# Residue replacements in a nanobody designed against an archaeal cupin

The target was a cupin type-2 domain-containing protein from the TACK group of archaea, and the sequence used may represent a single domain.

Target sequence: MQVSKGPDPATVASNVYTLLMENDRVRVFDVHFKPGATAKMHWHPDHLGYVLKGGKLELTMKDGTINKLEVSTGKTFFLESQTHEAVNTGKTDVHLIVTELKR

Starting nanobody (VHH) sequence: QVQLVESGGSLVQPGGSLRLSCAASGRTSDISDMGWFRQAPGKEREFVAAIVLDINFRNYADSAKGRFTLSRDNTKNTVYLQMNSLKPDDTAVYYCAAIVGLGDPRREGSYNYWGQGTQVTVSS

Computed backbone of the complex, before any changes:
């Protein structure tokens, strides 16, 4: 899938997303939410997360559905391609490594 | 070495509600996702809903959105599917399934362990 399906987090959510590396298979981000920080509506392909520092995130999906997440330090997860806005609703930093899968 | 046991399947009237349960036992710390699939007579098994356990992210099939809700028991390795506003088209065997490791929860092939199924019948 070579075509973006929505806004690039590296552009619209650069307050949270910092690019660490990219090749023809993956794009890897350092993702750091201070309390109250918002990553504006952005699109991911299928992606993995590894939680460096856990906390509470609220995802608002493109269709308006809300997912209230409790991410735990040291955990890994897989999420399918989606467009969402994300907010740190907790009182501490939330920090993740997000790896986007290009295929 | 994961066992999944479904319960709660029953005969109900259209418009009624049911809560299905899936209890996991064995090496449950390895489970990343738990999900529900269903198979109606003469049809292929289809995705209904799933939860990514470590972050509580829930996916629902379009047919389930607004009517079905996944939840989990904080004290047990059990997930629940609350089914409201049931229709005759919801008649099926409902299967609980679990992913160990990482996988796309909407894909049947991602699931390593399956329960035996519980029959839900919505009478017309």

The site lay mainly on β-strands, comprising target residues L48, L59, M61, N67 to V71, K75 to L79 and Q82, with D63, S72 and E80 in loops. Both chains are numbered sequentially, without an antibody numbering scheme. All structures and binding effects described here were computed, and none was measured. Each trial was built on and compared with the best design so far, termed the working design.

## Trial 1: F57R

F57R was predicted to leave the binder holding the target less tightly. In CDR2, F57 had rested against target L59, M61, N67, L69, L79 and Q82, whereas the arginine variant could not be placed reliably. A charged side chain was presumably a poor match for this largely nonpolar patch, and the starting sequence remained the working design.

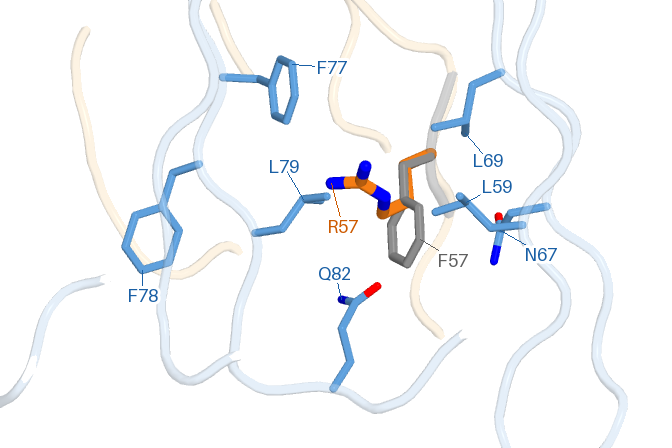
F57R laid onto the earlier design's pose near target L59, L69 and L79, with the old side chain gray, the new one orange and target residues blue. Only one of the repeated predictions is pictured each time, with dashes for its possible hydrogen bonds; some don't hold up in repeat predictions, and the text doesn't count them.

## Trial 2: R106Y

Once R106Y was introduced, the binder was predicted to be neither tighter nor weaker. Arginine and tyrosine at this CDR3 position both lay against target E80, suggesting that the contact did not require a positive charge. R106 was retained.

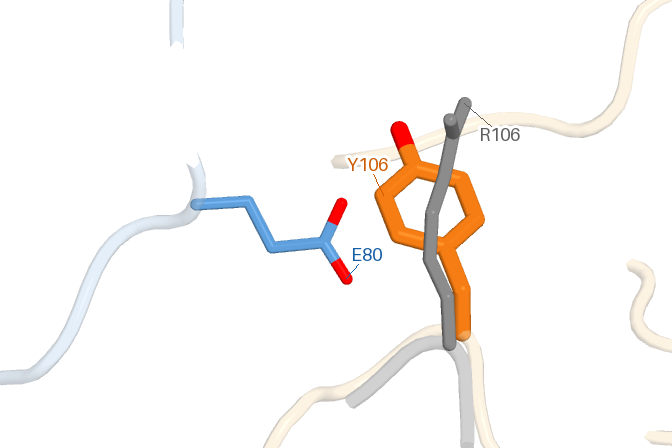
R106Y beside target E80.

## Trial 3: I55L/R106Y

The I55L/R106Y variant was predicted to bind less avidly than the working design, and was not kept. In CDR2, I55 had formed a main-chain hydrogen bond with target E70 and contacted V71, F77 and L79, but the variant had no dependable binding geometry. Because R106Y alone had been neutral, I55L was the likelier cause. Leucine is as hydrophobic as isoleucine but branches farther from the backbone, which pointed to shape.

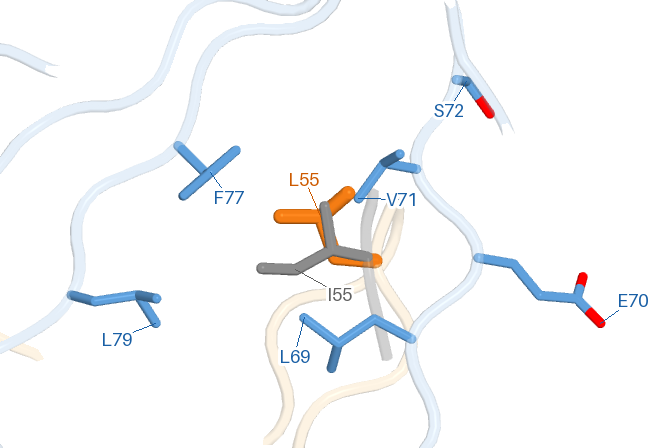
I55L laid onto the earlier design's pose near target E70, V71, F77 and L79.

## Trial 4: R106L

For the R106L variant, predicted affinity held steady. Its placement was uncertain, however, so whether leucine preserved the contact with target E80 could not be judged. This gave only tentative support to the tolerance seen with tyrosine, and arginine stayed.

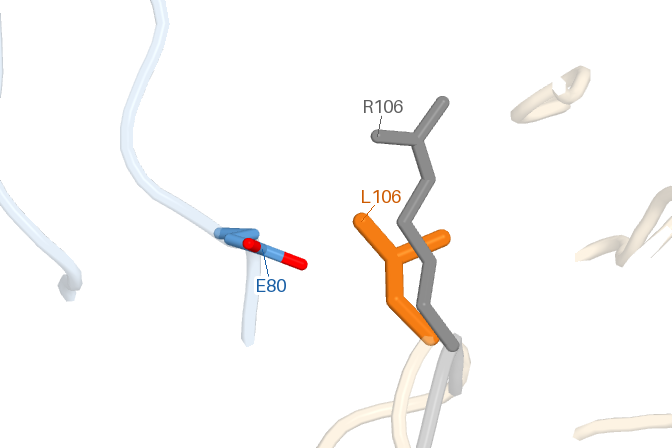
R106L beside target E80.

## Trial 5: F57I

For F57I, computed binding to the target was lower. No reliable arrangement replaced the contacts of F57 with the patch around target L59, M61 and L69. Isoleucine preserved nonpolar character but may have lacked the reach and flat face of the ring. It was discarded.

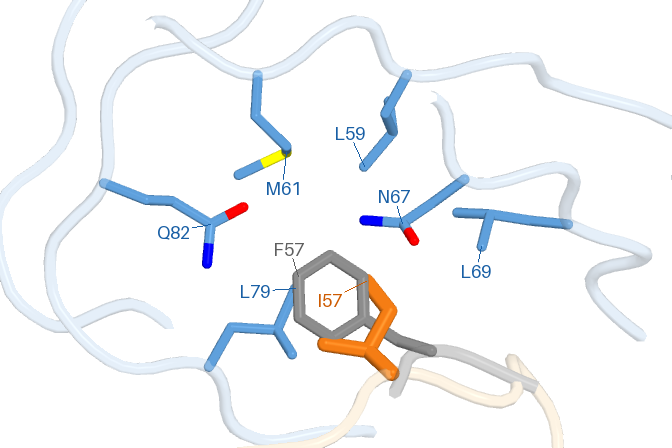
F57I near target L59, M61, L69 and L79.

## Trial 6: I55H

I55H seemed to diminish modelled affinity and was set aside. The variant could not be positioned with confidence, and a polar imidazole ring plausibly fitted poorly where isoleucine had met target V71, F77 and L79.

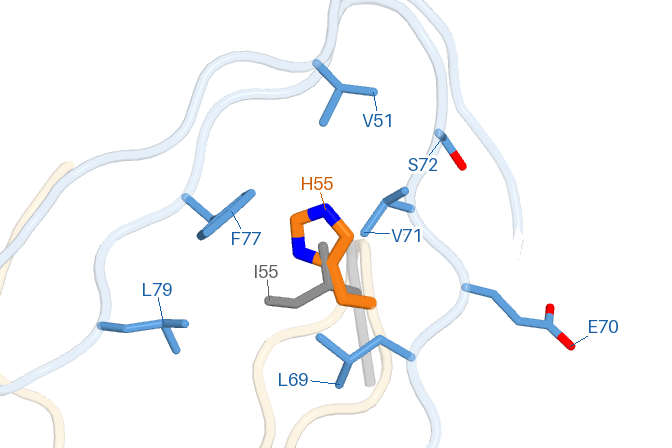
I55H laid onto the earlier design's pose near target V71, F77 and L79.

## Trial 7: F57L

F57L was expected to leave the binder attached less tightly, again without a well-defined complex. With arginine and both aliphatic residues faring worse, the patch around target L59 and L69 appeared to need a broad aromatic surface. F57 was retained.

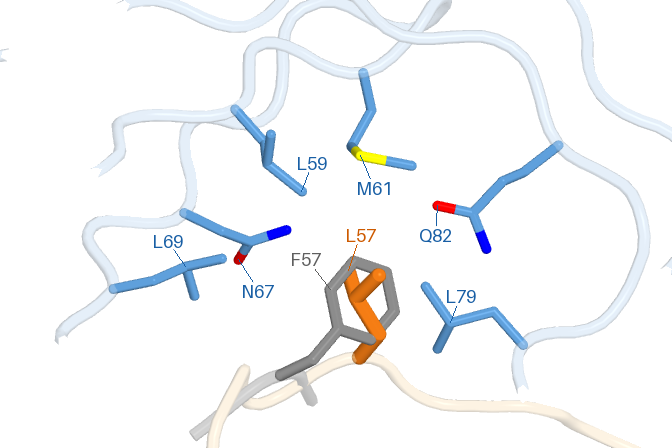
F57L near target L59, M61, L69 and L79.

## Trial 8: I55Y

With I55Y introduced, the nanobody became a weaker binder in the prediction, and its orientation was unresolved. Tyrosine may have been too bulky to sit against target V71, F77 and L79 while the backbone stayed paired with E70. The working design was unchanged.

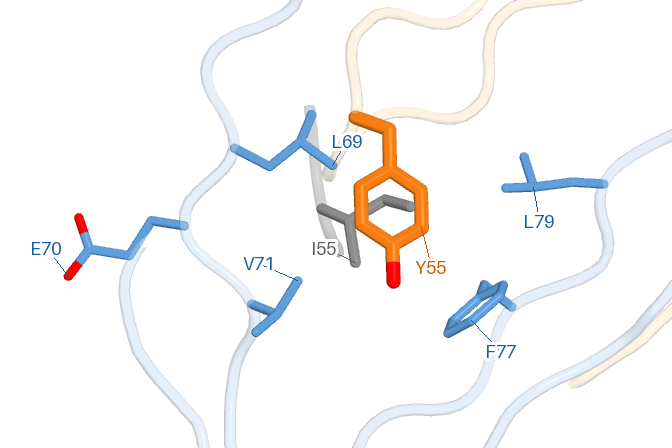
I55Y near target E70, V71, F77 and L79.

## Trial 9: D54N

The D54N variant was predicted to bind far more avidly than the working design. In CDR2, D54 had only leaned against target K75. N54 kept that contact and added hydrogen bonds to target S72, including one between the two backbones, and to the main chain of T76. Unlike a carboxylate, an amide can donate hydrogen bonds and is less costly to bury, which may have let the loop settle against the strand. D54N was carried forward.

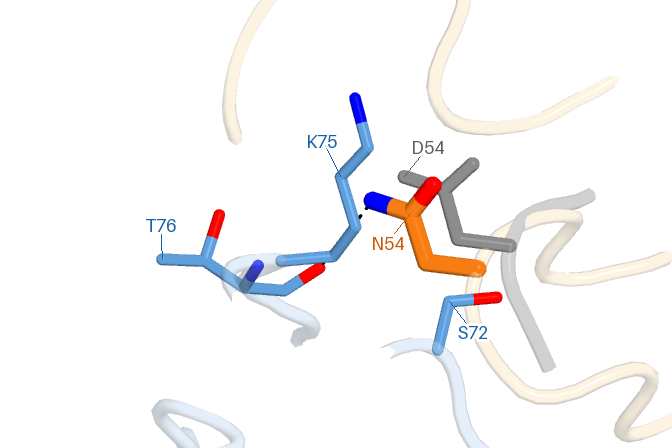
D54N among target S72, K75 and T76.

## Trial 10: P105F

For the P105F variant, computed affinity was essentially unchanged. P105 in CDR3 had grazed target F78, and phenylalanine made only glancing contact with F78, L79 and E80. The larger ring apparently found no pocket to fill, and it was not adopted.

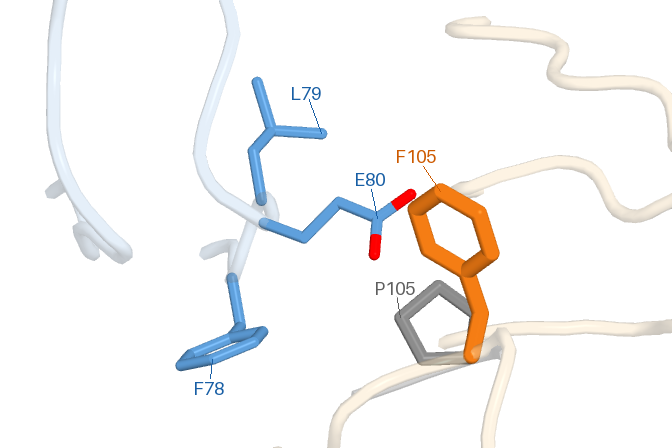
P105F near target F78, L79 and E80.

## Trial 11: D33N

For D33N, predicted binding was much lower, and no trustworthy complex emerged. D33, in CDR1, had made no persistent contact with the target, so the contacts did not explain the result. The aspartate may have supported the conformation of the binder's own loops, and it was retained.

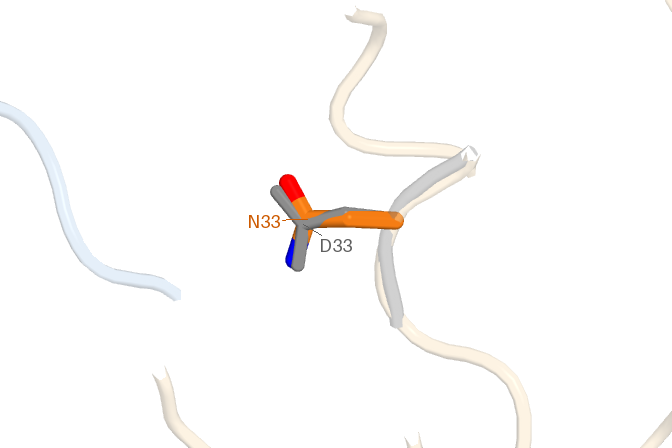
D33N laid onto the earlier design's pose, with no target residue close enough to be drawn.

## Trial 12: N56G

N56G appeared to leave predicted affinity intact. In CDR2, N56 had brushed target K68, L69 and E70, and glycine lay just as loosely along N67 to L69. Binder N54 lost its bonds to S72 and L102 its contact with T76, while D104 gained contact with E80. The asparagine side chain seemed dispensable, but its removal offered no advantage and was not kept.

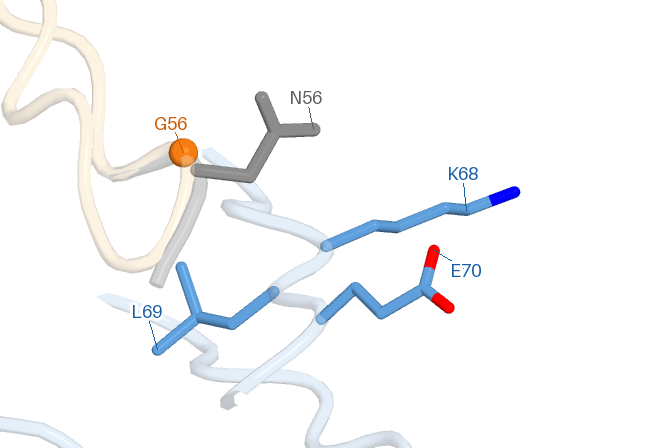
N56G alongside target K68, L69 and E70.

## Trial 13: G103I

G103I was expected to loosen the binder's hold on the target and was dropped. Like glycine, isoleucine at this CDR3 position only skimmed target F78, and the neighboring binder L102 lost its contact with that ring. A β-branched residue may have distorted the loop without supplying useful packing of its own.

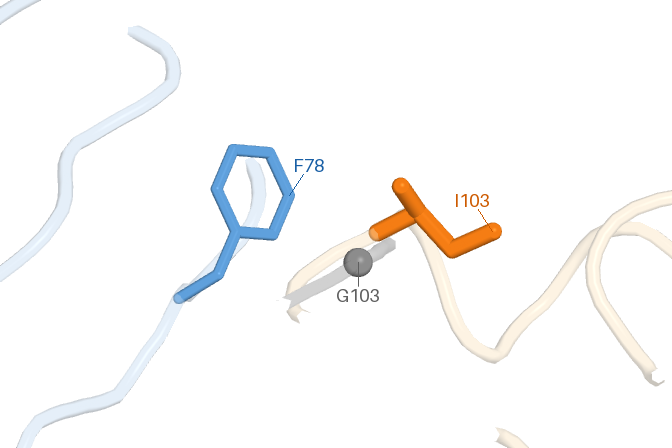
G103I beside target F78.

## Trial 14: I55P

Once I55P was in place, the modelled binder was neither tighter nor weaker. Proline kept the main-chain bond with target E70, presumably through its carbonyl, and contacted L69, V71 and F77, while binder V52 took up the contact with L79. N54 bonded differently to S72 and lost its bond to T76.

Leucine, histidine and tyrosine had been tested before D54N, but the series suggested that position 55 needed a compact nonpolar residue with its bulk near the backbone. I55 was retained.

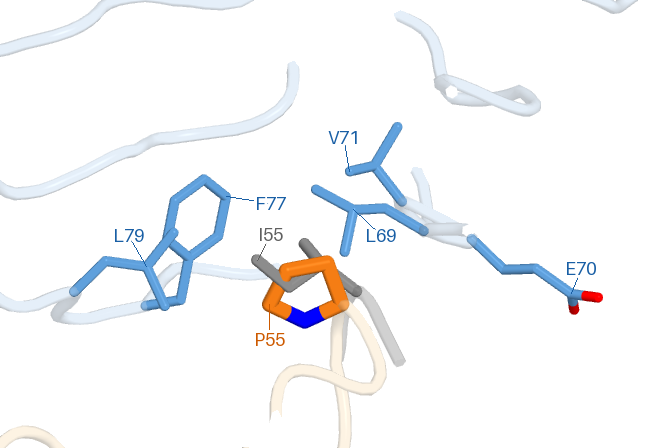
P55 in place of I55 near target L69, E70, V71 and F77.

## Trial 15: N54D/L102M

The N54D/L102M variant was predicted to bind less avidly than the working design and was rejected. Restoring aspartate removed the hydrogen bonds to target S72 and T76, leaving the K75 contact. L102 had contacted target L48, T76, F77 and F78, of which methionine reached only F78. The reversion could plausibly account for the decline, given trial 9, and the effect of L102M was not isolated.

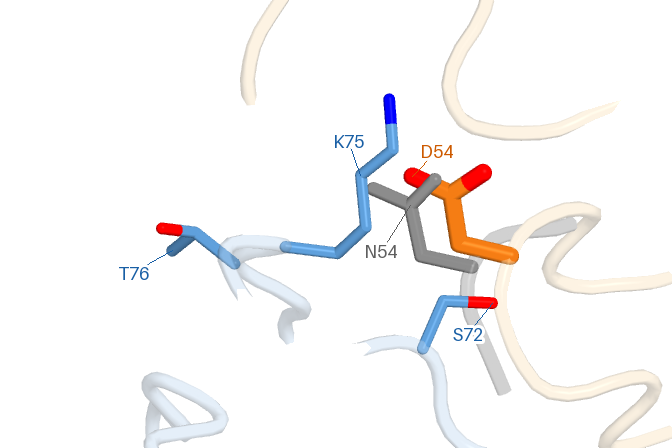
The N54D replacement near target S72, K75 and T76.

## Trial 16: R58T

For the R58T variant, predicted affinity improved. The backbone of R58, in CDR2, had bonded to target N67, whereas threonine made no lasting contact. Binder V52 gained contact with target F77, and F57 lost that with Q82. These changes did not readily explain the gain, although removing a long cationic side chain near target K68 may have helped. R58T joined the working design.

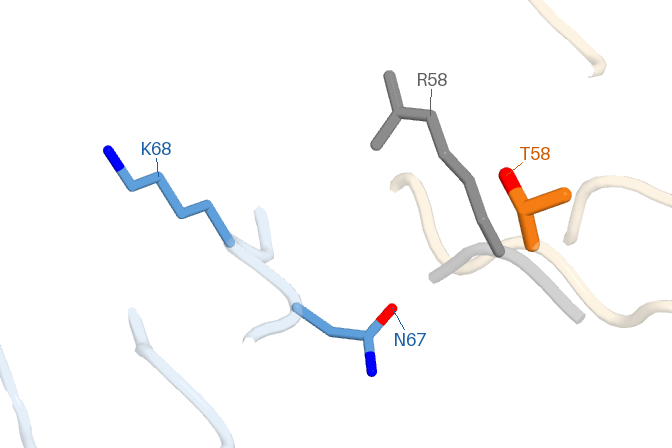
R58T near target N67 and K68.

## Trial 17: D104S

For D104S, modelled binding was lower. In CDR3, D104 had contacted target F78 while lying near the like charge of D46. Serine removed that repulsion and hydrogen-bonded to E80, but no longer contacted F78. Binder T58 gained bonds to N67 and F57 regained Q82, while N54 lost its bonds to S72 and V52 its contact with F77. The losses may have outweighed the local benefit, and the variant was not kept.

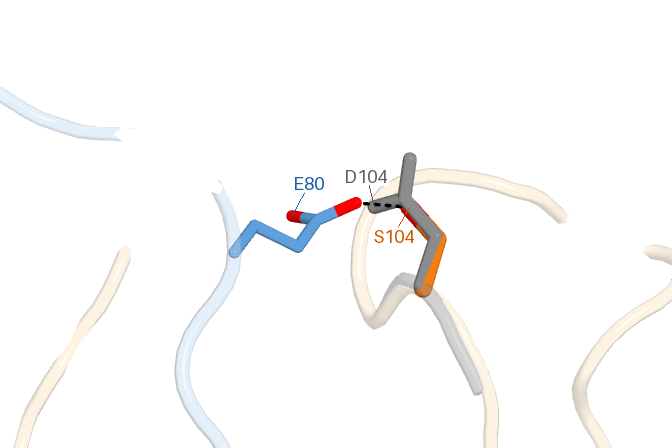
D104S near target E80, with the old binder laid onto the new pose.

## Trial 18: D104S/P105S

D104S/P105S seemed to enhance computed affinity. S104 again avoided the repulsion with target D46 and bonded to E80, but now also contacted F78, and the bonds from binder N54 to S72 survived. S105 lightly touched E80, where proline had grazed F78. Binder T58 bonded to N67 and F57 regained Q82, although V52 lost F77 and R106 lost salt bridges with D46 and E80.

Since D104S alone had been unfavorable, replacing the rigid proline may have let the loop accommodate S104. P105S was not tested alone, and both replacements were carried forward.

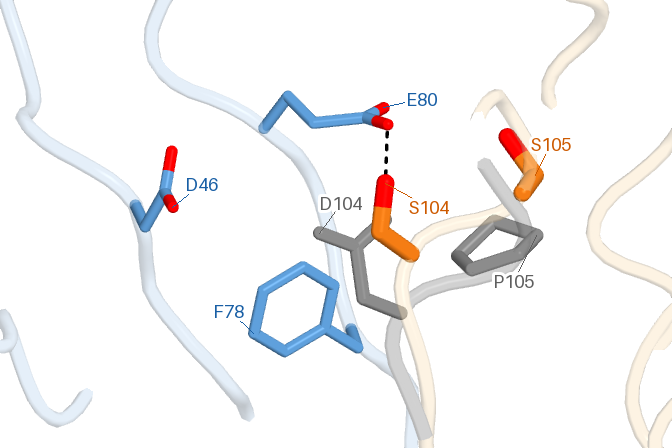
D104S/P105S near target D46, F78 and E80.

## Trial 19: T58H

T58H was expected to leave the binder gripping the target more tightly, and it was adopted. T58 had bonded to target N67 through both its backbone and its side chain, whereas histidine kept only the backbone bond. The contacts at this position therefore did not account for the improvement.

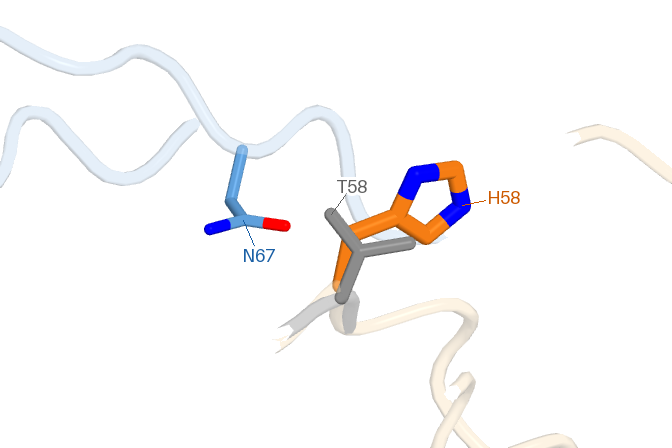
T58H beside target N67.

## The D54N/R58H/D104S/P105S design

The best design overall carried D54N, R58H, D104S and P105S relative to the start. It was predicted to bind far better than the starting nanobody, with a confidently modelled interface.

Final sequence: QVQLVESGGSLVQPGGSLRLSCAASGRTSDISDMGWFRQAPGKEREFVAAIVLNINFHNYADSAKGRFTLSRDNTKNTVYLQMNSLKPDDTAVYYCAAIVGLGSSRREGSYNYWGQGTQVTVSS

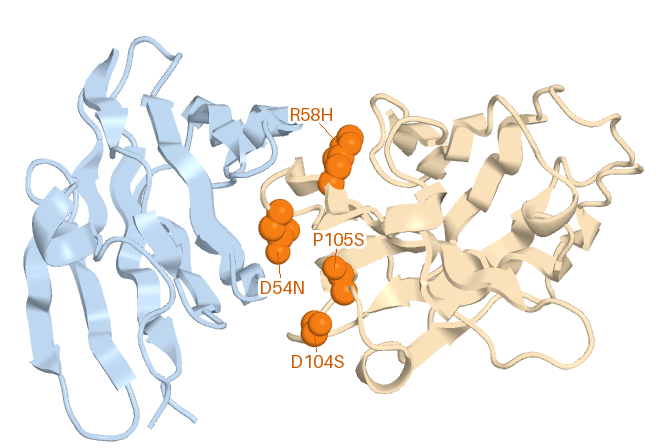
The whole final complex, with the target pale blue, the binder pale orange and side chains that differ from the start as orange spheres.

## What the predictions favored at this site

The predictions favored a CDR2 that followed the target backbone and covered the adjacent nonpolar surface. Binder position 54 preferred asparagine to aspartate, bonding to target S72 and T76. Position 55 suited compact isoleucine or proline, paired with target E70 and resting against V71 and F77. Position 57 was best served by phenylalanine over target L59, M61, L69 and L79. Histidine was favored at 58, for reasons that remained unclear.

In CDR3, binder L102 covered target L48 and T76 to F78, and serines at 104 and 105, introduced together, suited the acidic surroundings of target D46 and E80. In the final model, binder N59, S104, S105 and R106 all hydrogen-bonded to E80, and framework K65 formed a salt bridge with target D63. Positions 56 and 106 appeared more tolerant.

The predictions disfavored arginine or aliphatic residues at binder position 57, leucine or aromatic rings at 55, isoleucine in place of G103, and serine at 104 while proline remained at 105. They also strongly disfavored asparagine in place of D33, even though that residue made no steady contact with the target.